# Minibinder variants against a Flavobacterium TonB C-terminal domain-containing protein

This site posed a problem of mixed chemistry. The target, a TonB C-terminal domain-containing protein from Flavobacterium, presented a strand edge with backbone groups available for hydrogen bonding, a neighbouring helix, and loops where nonpolar side chains lay among charged ones. A binder had to cover greasy surface while compensating polar groups for the water they lost.

Target sequence: MKKILFIVLAFFAMQFTHAQAPLSSIIPIPFEIVENQPIFPGGNNEFIKFVGKNFKTPDDENFTGGLLKVTFVIETDGTISDVKILKDIGYGSVAEIKRVLSLCPKWTPGIQNDKPVRVIYTLPVNIRV

Starting binder: ELDEPGTSGDENVDILKDKLKKGKDRDVAEELLAMLKETRDKLSKIEDPDDKKLEKTVIKKIEELEKALKENQ

Here is the predicted structure of the unmutated complex.
Amino acid sequence: MKKILFIVLAFFAMQFTHAQAPLSSIIPIPFEIVENQPIFPGGNNEFIKFVGKNFKTPDDENFTGGLLKVTFVIETDGTISDVKILKDIGYGSVAEIKRVLSLCPKWTPGIQNDKPVRVIYTLPVNIRV
Amino acid sequence: ELDEPGTSGDENVDILKDKLKKGKDRDVAEELLAMLKETRDKLSKIEDPDDKKLEKTVIKKIEELEKALKENQ
Repeated sequence: MKKILFIVLAFFAMQFTHAQAPLSSIIPIPFEIVENQPIFPGGNNEFIKFVGKNFKTPDDENFTGGLLKVTFVIETDGTISDVKILKDIGYGSVAEIKRVLSLCPKWTPGIQNDKPVRVIYTLPVNIRV
Repeated sequence: ELDEPGTSGDENVDILKDKLKKGKDRDVAEELLAMLKETRDKLSKIEDPDDKKLEKTVIKKIEELEKALKENQ
């Protein structure tokens, strides 16, 4: 009976449209609420030092400082991705923070429900002149 | 010369609640609340059991943070 075959094919197609990765592996979890936070090599104080050591303050006489704010994702393999700008201060600072983040060693990934998860980290960079 | 990068990415909600009691970091708390609400809204569209467990955790953290913001105005 062709109707039985059609019903089976429709059910199989429906299964395809619902077969996707667990969404917790797609939506990054805020750093502040994840069960086990990602860890920069040597601890997260070392991340703060790493940013401070590597970030080159703009060398423009008109630059008076400010707050640069970005988010980035710490992936399940410990790499950094998806850098987004929340607050820009200009003077090439966005390109500079992206360069600094590209220098990161692999982090220990965050853990939620005993599984590695993507974590979104908010990084404020307060620059004084 | 950079100041120390902010600590919003290194903190959890419990630390932030304590800072709010000291009259600090209200803007950080409000930013986290907005991010949690966005995360909740994305999770609400999904039926996976692990995502529903996470959604409940996010809702609880939203409630905790809203309460702390109200109590420490």

The 73-residue binder comprised a short strand, a long loop and three helices. All structures and binding effects here were computed, and would need confirming by experiment. Each variant was built on the best design so far, and only improvements were carried forward. Residues belong to the binder unless marked as the target's.

## Helix 2 and the long loop

The first variant, p.Leu32Phe, replaced a helix 2 leucine that rested against target Glu32. Its binding was expected to be far weaker than the starting design's. No reliable complex emerged, so the cause was uncertain, but the rigid aromatic ring may have been too bulky for the space.

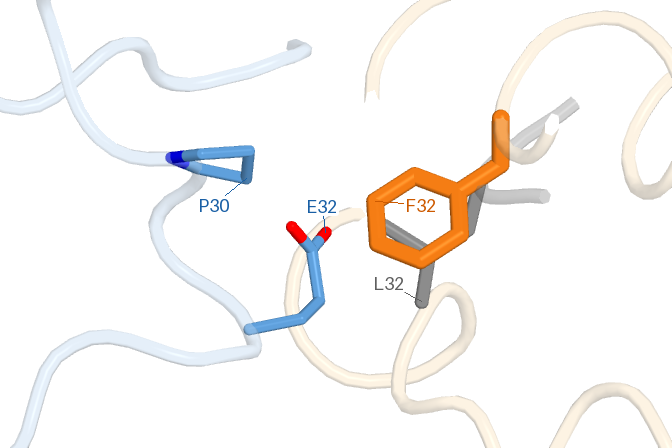
The p.Leu32Phe replacement, with the old side chain in gray, the new one in orange, and target Pro30 and Glu32 in blue. In every panel, a dashed line is a polar contact in that particular model; the description keeps to bonds found in a majority of the models.

In the long loop, p.Gly9Pro replaced a glycine that grazed target Phe31, Glu32, Tyr121 and Thr122. Where this replacement was made, predicted affinity fell. Proline stayed near only target Glu32 and Thr122, while Lys53 gained a hydrogen bond to target Asn113. Proline restricts the backbone and lacks an amide hydrogen, and either property could have disturbed the loop.

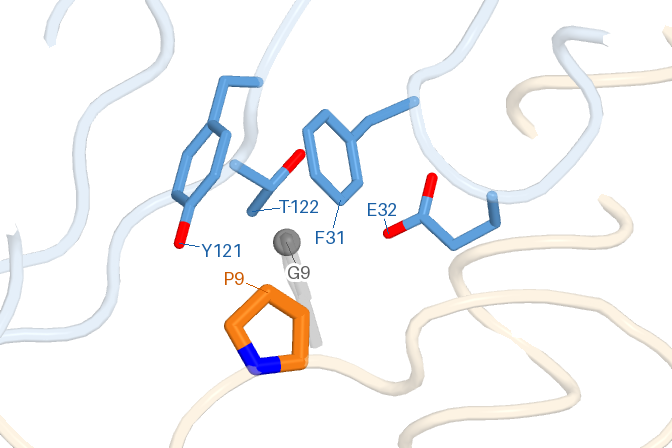
The p.Gly9Pro replacement beside target Phe31, Glu32, Tyr121 and Thr122.

## Helix 3 and the strand

In helix 3, p.Asp51Asn altered an aspartate that lay against target Leu23 and Ser24, hydrogen bonding to their backbone and to the serine side chain. The target was predicted to find this variant a looser partner. Asn51 kept no stable contact, although Ser8 now met target Phe31. A neutral amide was probably a poorer acceptor for these donors than a carboxylate.

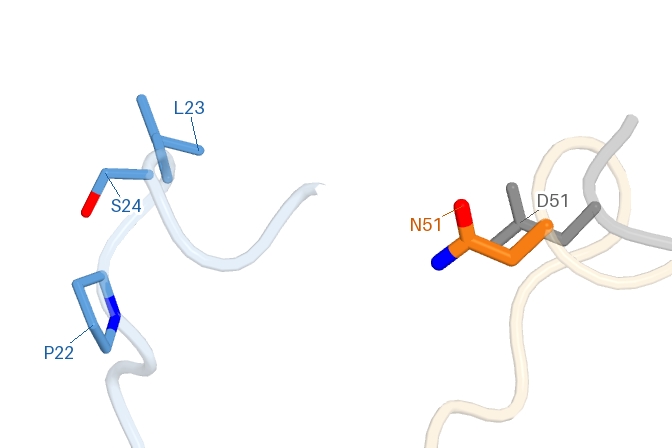
The p.Asp51Asn replacement with target Pro22, Leu23 and Ser24.

On the strand, p.Leu2Val shortened a side chain that contacted target Gly52, Phe55 and Ile127. Computed affinity roughly held. Valine still reached target Phe55 and Ile127, which apparently sufficed. The model also lost the bonds from Asp51 to the target backbone, a caution against reading too much into any one modelled contact.

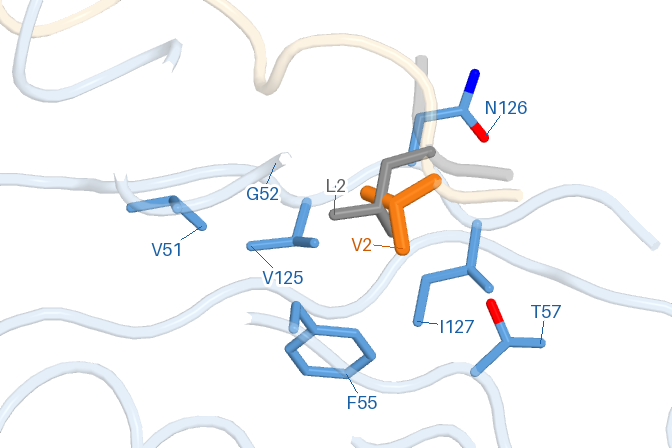
The p.Leu2Val replacement near target Gly52, Phe55 and Ile127.

The p.Leu54Gly replacement removed a helix 3 side chain nestled against target Ile29 and Gln112. Modelled with the target, this variant was seemingly a much weaker binder, and it could not be placed with confidence. Glycine likely both gave up nonpolar contact and destabilised the helix.

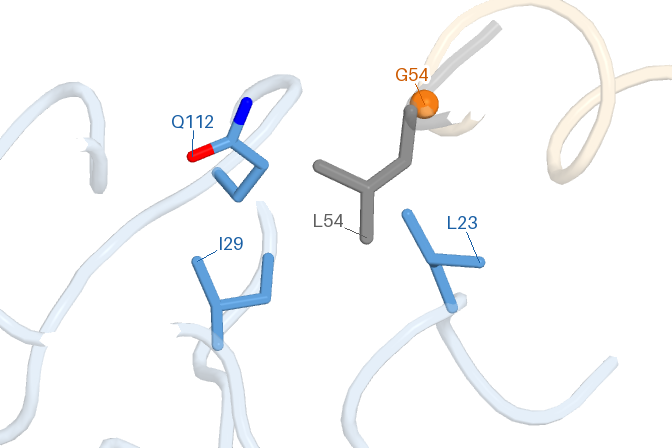
The p.Leu54Gly replacement facing target Leu23, Ile29 and Gln112.

## The salt bridges and the helical face

One variant combined p.Asp3Pro with p.Glu31Tyr. On the strand, Asp3 had paired with the backbone of target Asn126 and formed a salt bridge with target Arg128, while Glu31 in helix 2 had bridged to target Lys69. With both installed, the binder was predicted to be far inferior. No trustworthy bound arrangement was found. Proline cannot donate a backbone hydrogen bond and tyrosine carries no negative charge, but their effects could not be separated.

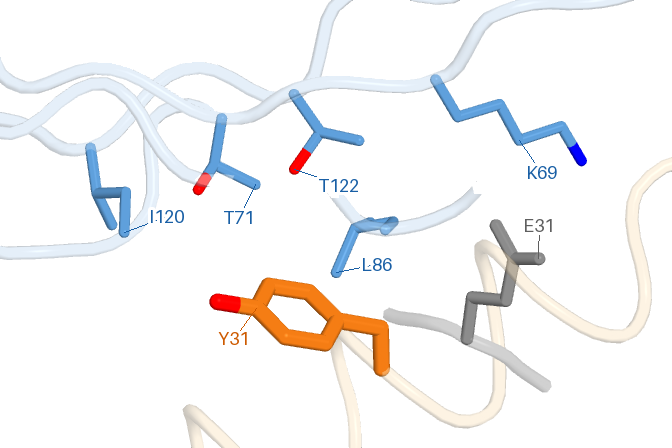
The p.Glu31Tyr replacement near target Lys69, Thr71, Leu86, Ile120 and Thr122.

Another paired p.Leu32Arg with p.Leu54Trp, changing the leucine beside target Glu32 and the one against target Ile29 and Gln112. For this variant, expected binding was far weaker than that of the starting design, still the best so far. Its position on the target was unresolved. Arginine might have attracted the nearby glutamate, but either larger side chain could have crowded the interface.

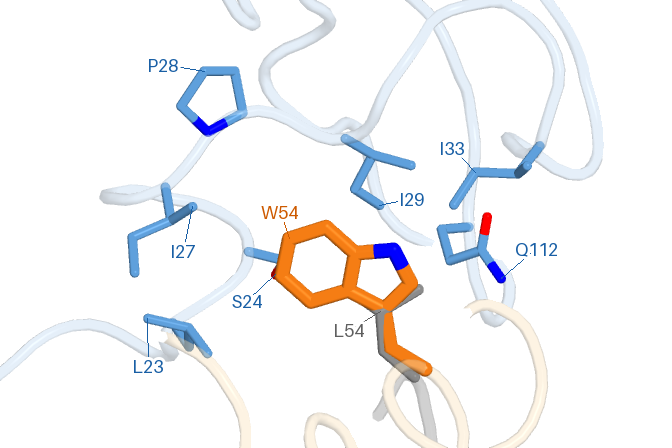
The p.Leu54Trp replacement among target residues including Leu23, Ile29, Ile33 and Gln112.

## The long loop and the target's proline-rich segment

The p.Asp10Glu replacement lengthened a loop residue in light contact with target Phe31, Gln37, Asn44 and Tyr121. Predicted affinity was essentially preserved. Glu10 skimmed target Phe31, Asn44 and Asn45, suggesting that this loosely held position had room for either acid.

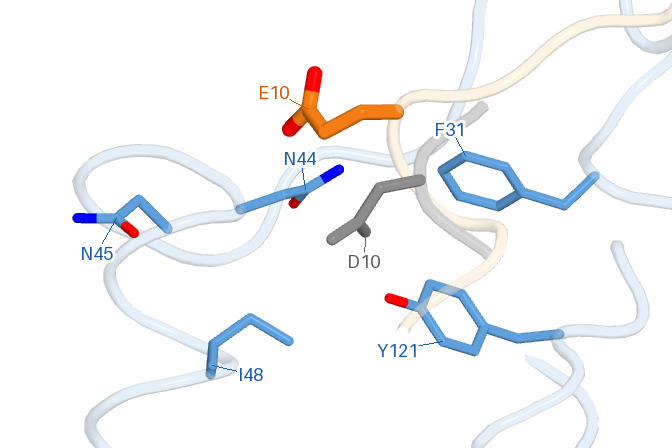
The p.Asp10Glu replacement with target Phe31, Asn44, Asn45, Ile48 and Tyr121.

In helix 2, p.Thr39Met replaced a threonine that only just reached target Ile27 and Pro30. The target was predicted to find this binder a tighter partner, and it became the best design so far. Met39 settled against target Ile29 and Pro30, and Leu43 gained contact with target Leu23. In this background, the longer, flexible side chain plausibly covered the nonpolar segment better.

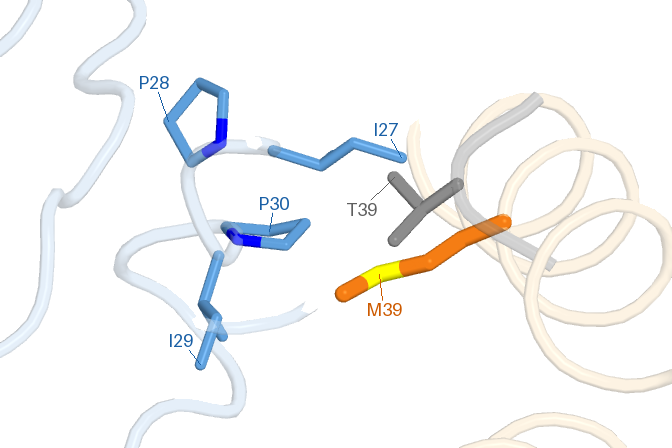
The p.Thr39Met replacement alongside target Ile27, Pro28, Ile29 and Pro30.

On that design, p.Asp3Gly and p.Asp51Ile changed both the strand residue paired with target Asn126 and the helix 3 residue bonded to the backbone of target Leu23 and Ser24. As a result, computed affinity decreased sharply. No credible complex was obtained. Each replacement removed a carboxylate from a separate polar attachment point, and either or both could have been responsible.

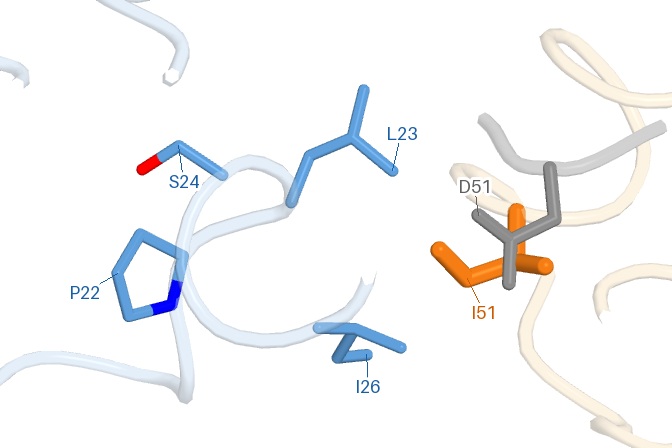
The p.Asp51Ile replacement beside target Pro22, Leu23, Ser24 and Ile26.

## Around the start of helix 1

The p.Asn12Ser replacement shortened a loop residue on the fringe of target Glu32 and Gln37. Modelled in complex, the variant appeared to be a weaker binder. Ser12 brushed only target Glu32. Further back, Pro5 left target Val51, and Gly6 and Ser8 lost hydrogen bonds to the backbone of target Pro124 and Thr122, respectively. Asparagine may therefore have helped to shape the loop.

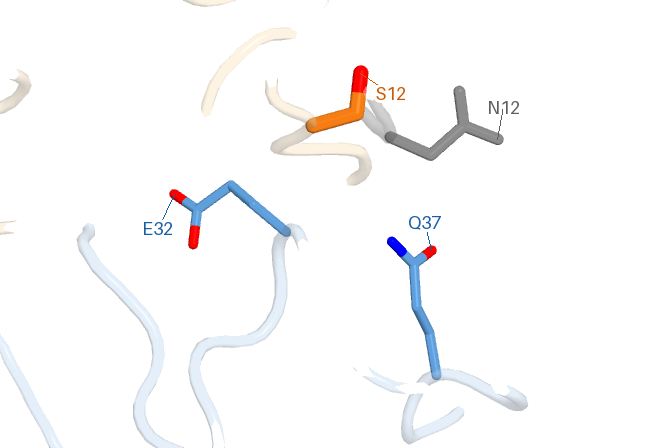
The p.Asn12Ser replacement with target Glu32 and Gln37.

Next door, p.Glu11Thr replaced a glutamate whose backbone hydrogen bonded to target Gln37. With threonine installed, the binder was predicted to be superior, and it became the best design so far. That bond persisted, while Pro5 lost contact with target Val51 and Gly6 its bond to target Pro124, so the contacts did not explain the gain. Removing a negative charge near target Glu32, or stiffening the loop with a beta-branched residue, may have helped.

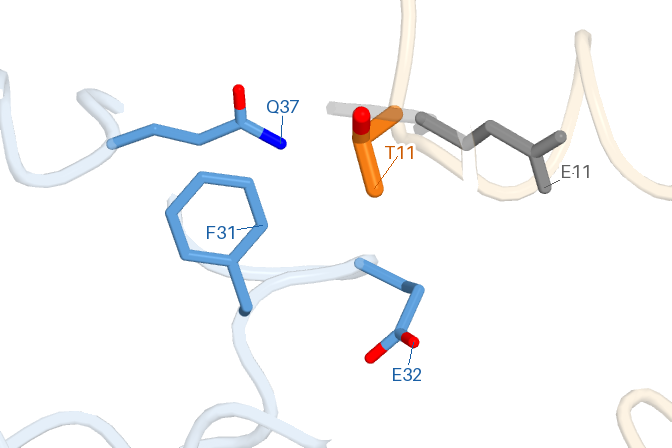
The p.Glu11Thr replacement near target Phe31, Glu32 and Gln37.

The next variant joined p.Val13Arg with p.Asp48Leu. Val13, in helix 1, had made glancing contact with target Glu32 and Ile33, and Asp48, in the loop before helix 3, had leaned on target Pro22. Binding was expected to be far weaker than that of the best design so far. The binder shifted, leaving Arg13 just within reach of target Thr57 and Leu48 against target Gln20 and Pro22. Contacts formed with target Asn113, but Thr11 lost its hydrogen bond to target Gln37, and Asp51 its bond to the side chain of target Ser24. Either replacement could have driven the movement.

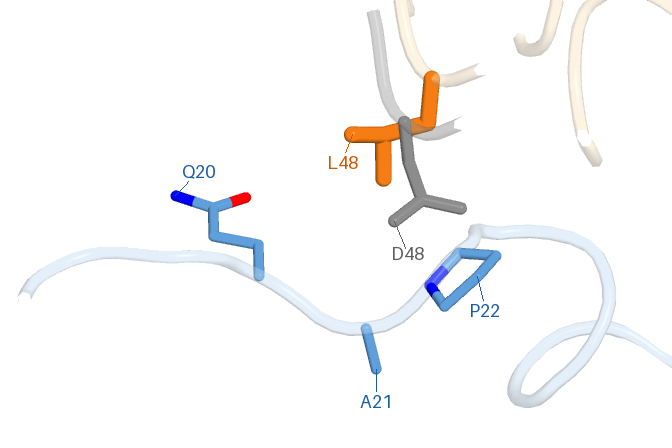
The p.Asp48Leu replacement beside target Gln20, Ala21 and Pro22.

The p.Thr11Val replacement exchanged a hydroxyl for a methyl group on the residue whose backbone bonded to target Gln37. Predicted affinity was about the same, and threonine stayed. Val11 lay against target Glu32 instead of making that bond. The hydroxyl thus seemed dispensable, consistent with a preference for a small, uncharged, branched side chain.

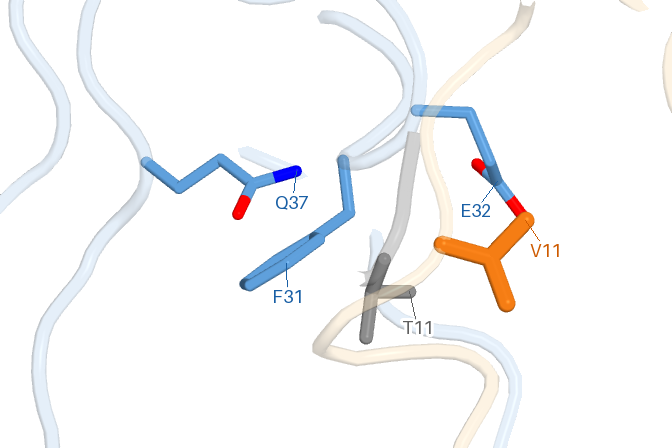
The p.Thr11Val replacement with target Phe31, Glu32 and Gln37.

## The strand edge and the adjacent target helix

Near the binder's N-terminus, p.Glu1Ser came together with p.Glu4Phe. Glu1 had sat loosely by target Asn126, Ile127 and Arg128, and Glu4 against target Ile48. The target was predicted to find this variant a tighter partner, and both replacements were carried forward. Ser1 hydrogen bonded to target Arg128, including backbone to backbone, and Phe4 covered target Ile48, Val51 and Val125.

Nearby contacts were rearranged. Pro5 met target Asn126 and Ser8 engaged target Glu32 and Tyr121, while Leu2 left target Gly52, Asp3 lay less closely against target Asn126, and Thr11 lost its bond to target Gln37. An aromatic ring plausibly suited the nonpolar patch better than a carboxylate, and serine may have steadied the strand pairing, but neither replacement was tested alone.

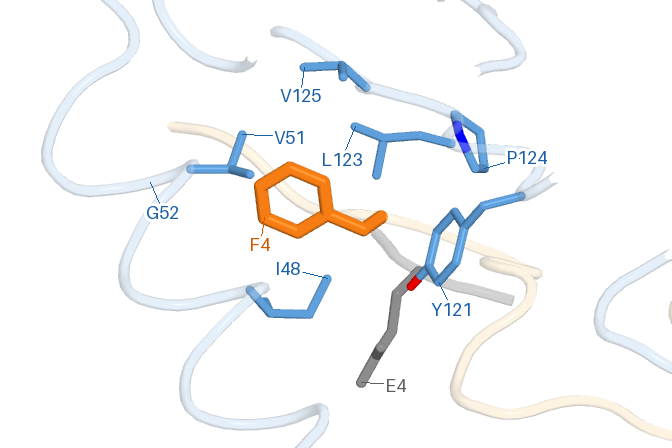
The p.Glu4Phe replacement among target residues including Ile48, Val51 and Val125.

## Helices 2 and 3 along the proline-rich segment

The p.Met39Thr replacement restored threonine where methionine had contacted target Ile29 and Pro30. Computed affinity held about level, and methionine was retained. Thr39 still met target Pro30, now joined by Leu36, although Leu43 left target Leu23, and Asp48 and Asp51 left target Pro22. The earlier advantage of methionine therefore seemed to depend on the rest of the sequence.

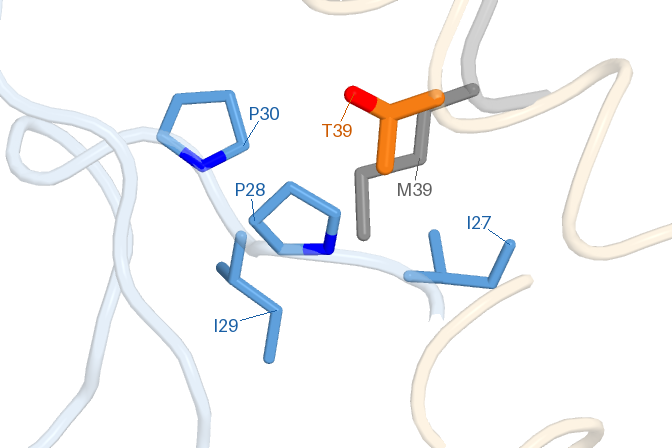
The p.Met39Thr replacement alongside target Ile27, Pro28, Ile29 and Pro30.

Another variant carried p.Asn12Tyr and p.Asp51Leu. Asn12 had scarcely reached target Glu32, whereas Asp51 had rested by target Pro22 and hydrogen bonded to target Leu23 and Ser24. With this pair installed, the binder was predicted to be markedly inferior, and it had no dependable placement. Leucine's side chain cannot accept hydrogen bonds, which fitted the other results at position 51, although the bulky tyrosine may also have disrupted the loop.

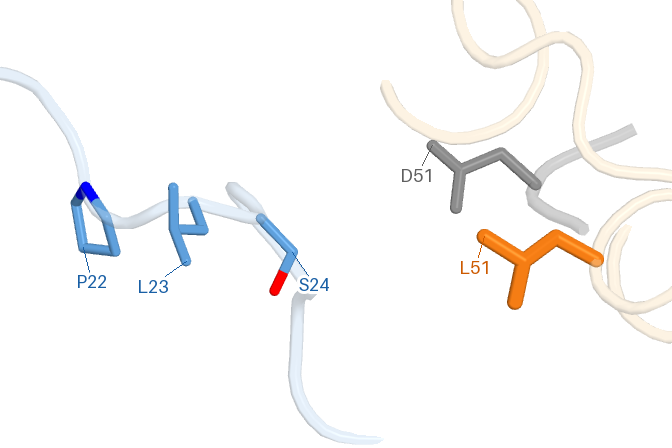
The p.Asp51Leu replacement with target Pro22, Leu23 and Ser24.

The p.Leu54Lys replacement put a charge where leucine had fitted against target Ser24, Ile29 and Gln112. Expected binding was far weaker than that of the best design so far. The binder moved, and Lys54 merely grazed target Pro22. Thr11 regained its bond to target Gln37, but Leu43 drew away from target Leu23, as did Asp48 and Asp51 from target Pro22. The cost of burying a charge probably displaced the helix.

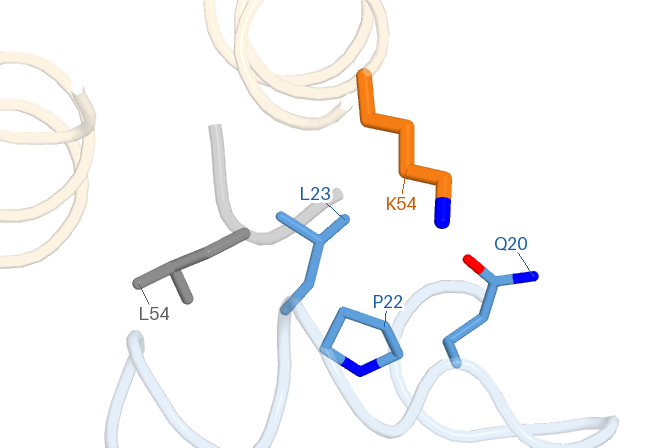
The p.Leu54Lys replacement, with the old binder overlaid on the new pose, near target Gln20, Pro22 and Leu23.

## What the target wants from a binder

The best design overall carried p.Glu1Ser, p.Glu4Phe, p.Glu11Thr and p.Thr39Met. It was predicted to bind far better than the start, and its interface was modelled with confidence.

Final binder: SLDFPGTSGDTNVDILKDKLKKGKDRDVAEELLAMLKEMRDKLSKIEDPDDKKLEKTVIKKIEELEKALKENQ

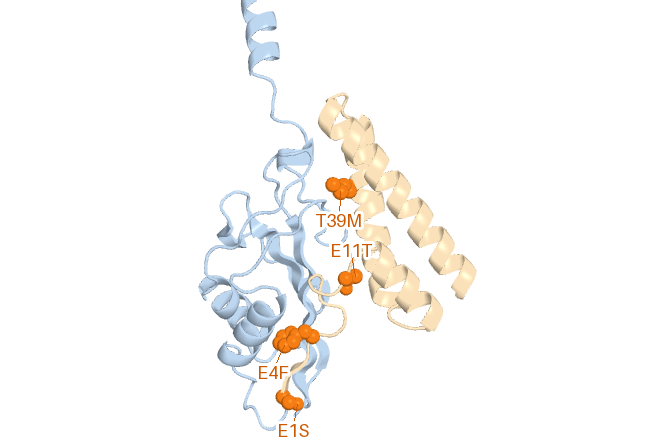
The whole final complex, with the target in pale blue, the binder in pale orange, and side chains that differ from the start as orange spheres.

At the strand edge, the predictions favored backbone pairing from positions 1 and 3 to target Arg128 and Asn126, with Asp3 adding a salt bridge. Leucine or valine served at position 2. Ser1 and Phe4 were favored as a pair, with the ring covering target Ile48, Val51 and Val125. In the long loop, the models preferred glycine to proline at 9, threonine or valine to glutamate at 11, and asparagine to serine at 12, while either acid suited position 10.

Along the helices, the predictions favored Asp51 as a charged acceptor for target Leu23 and Ser24, and medium-sized aliphatic side chains against the proline-rich segment, notably Leu32 and Leu54. Met39 helped in one background and made little difference in another. Salt bridges from Glu31 and Asp50 to target Lys69 and Lys115 flanked this face, though their contributions were never isolated.

The predictions argued most clearly against phenylalanine at 32, glycine or lysine at 54, and loss of the carboxylate at 51. Replacing Asp3, or combining Arg13 with Leu48, also looked costly, but that evidence came only from paired replacements.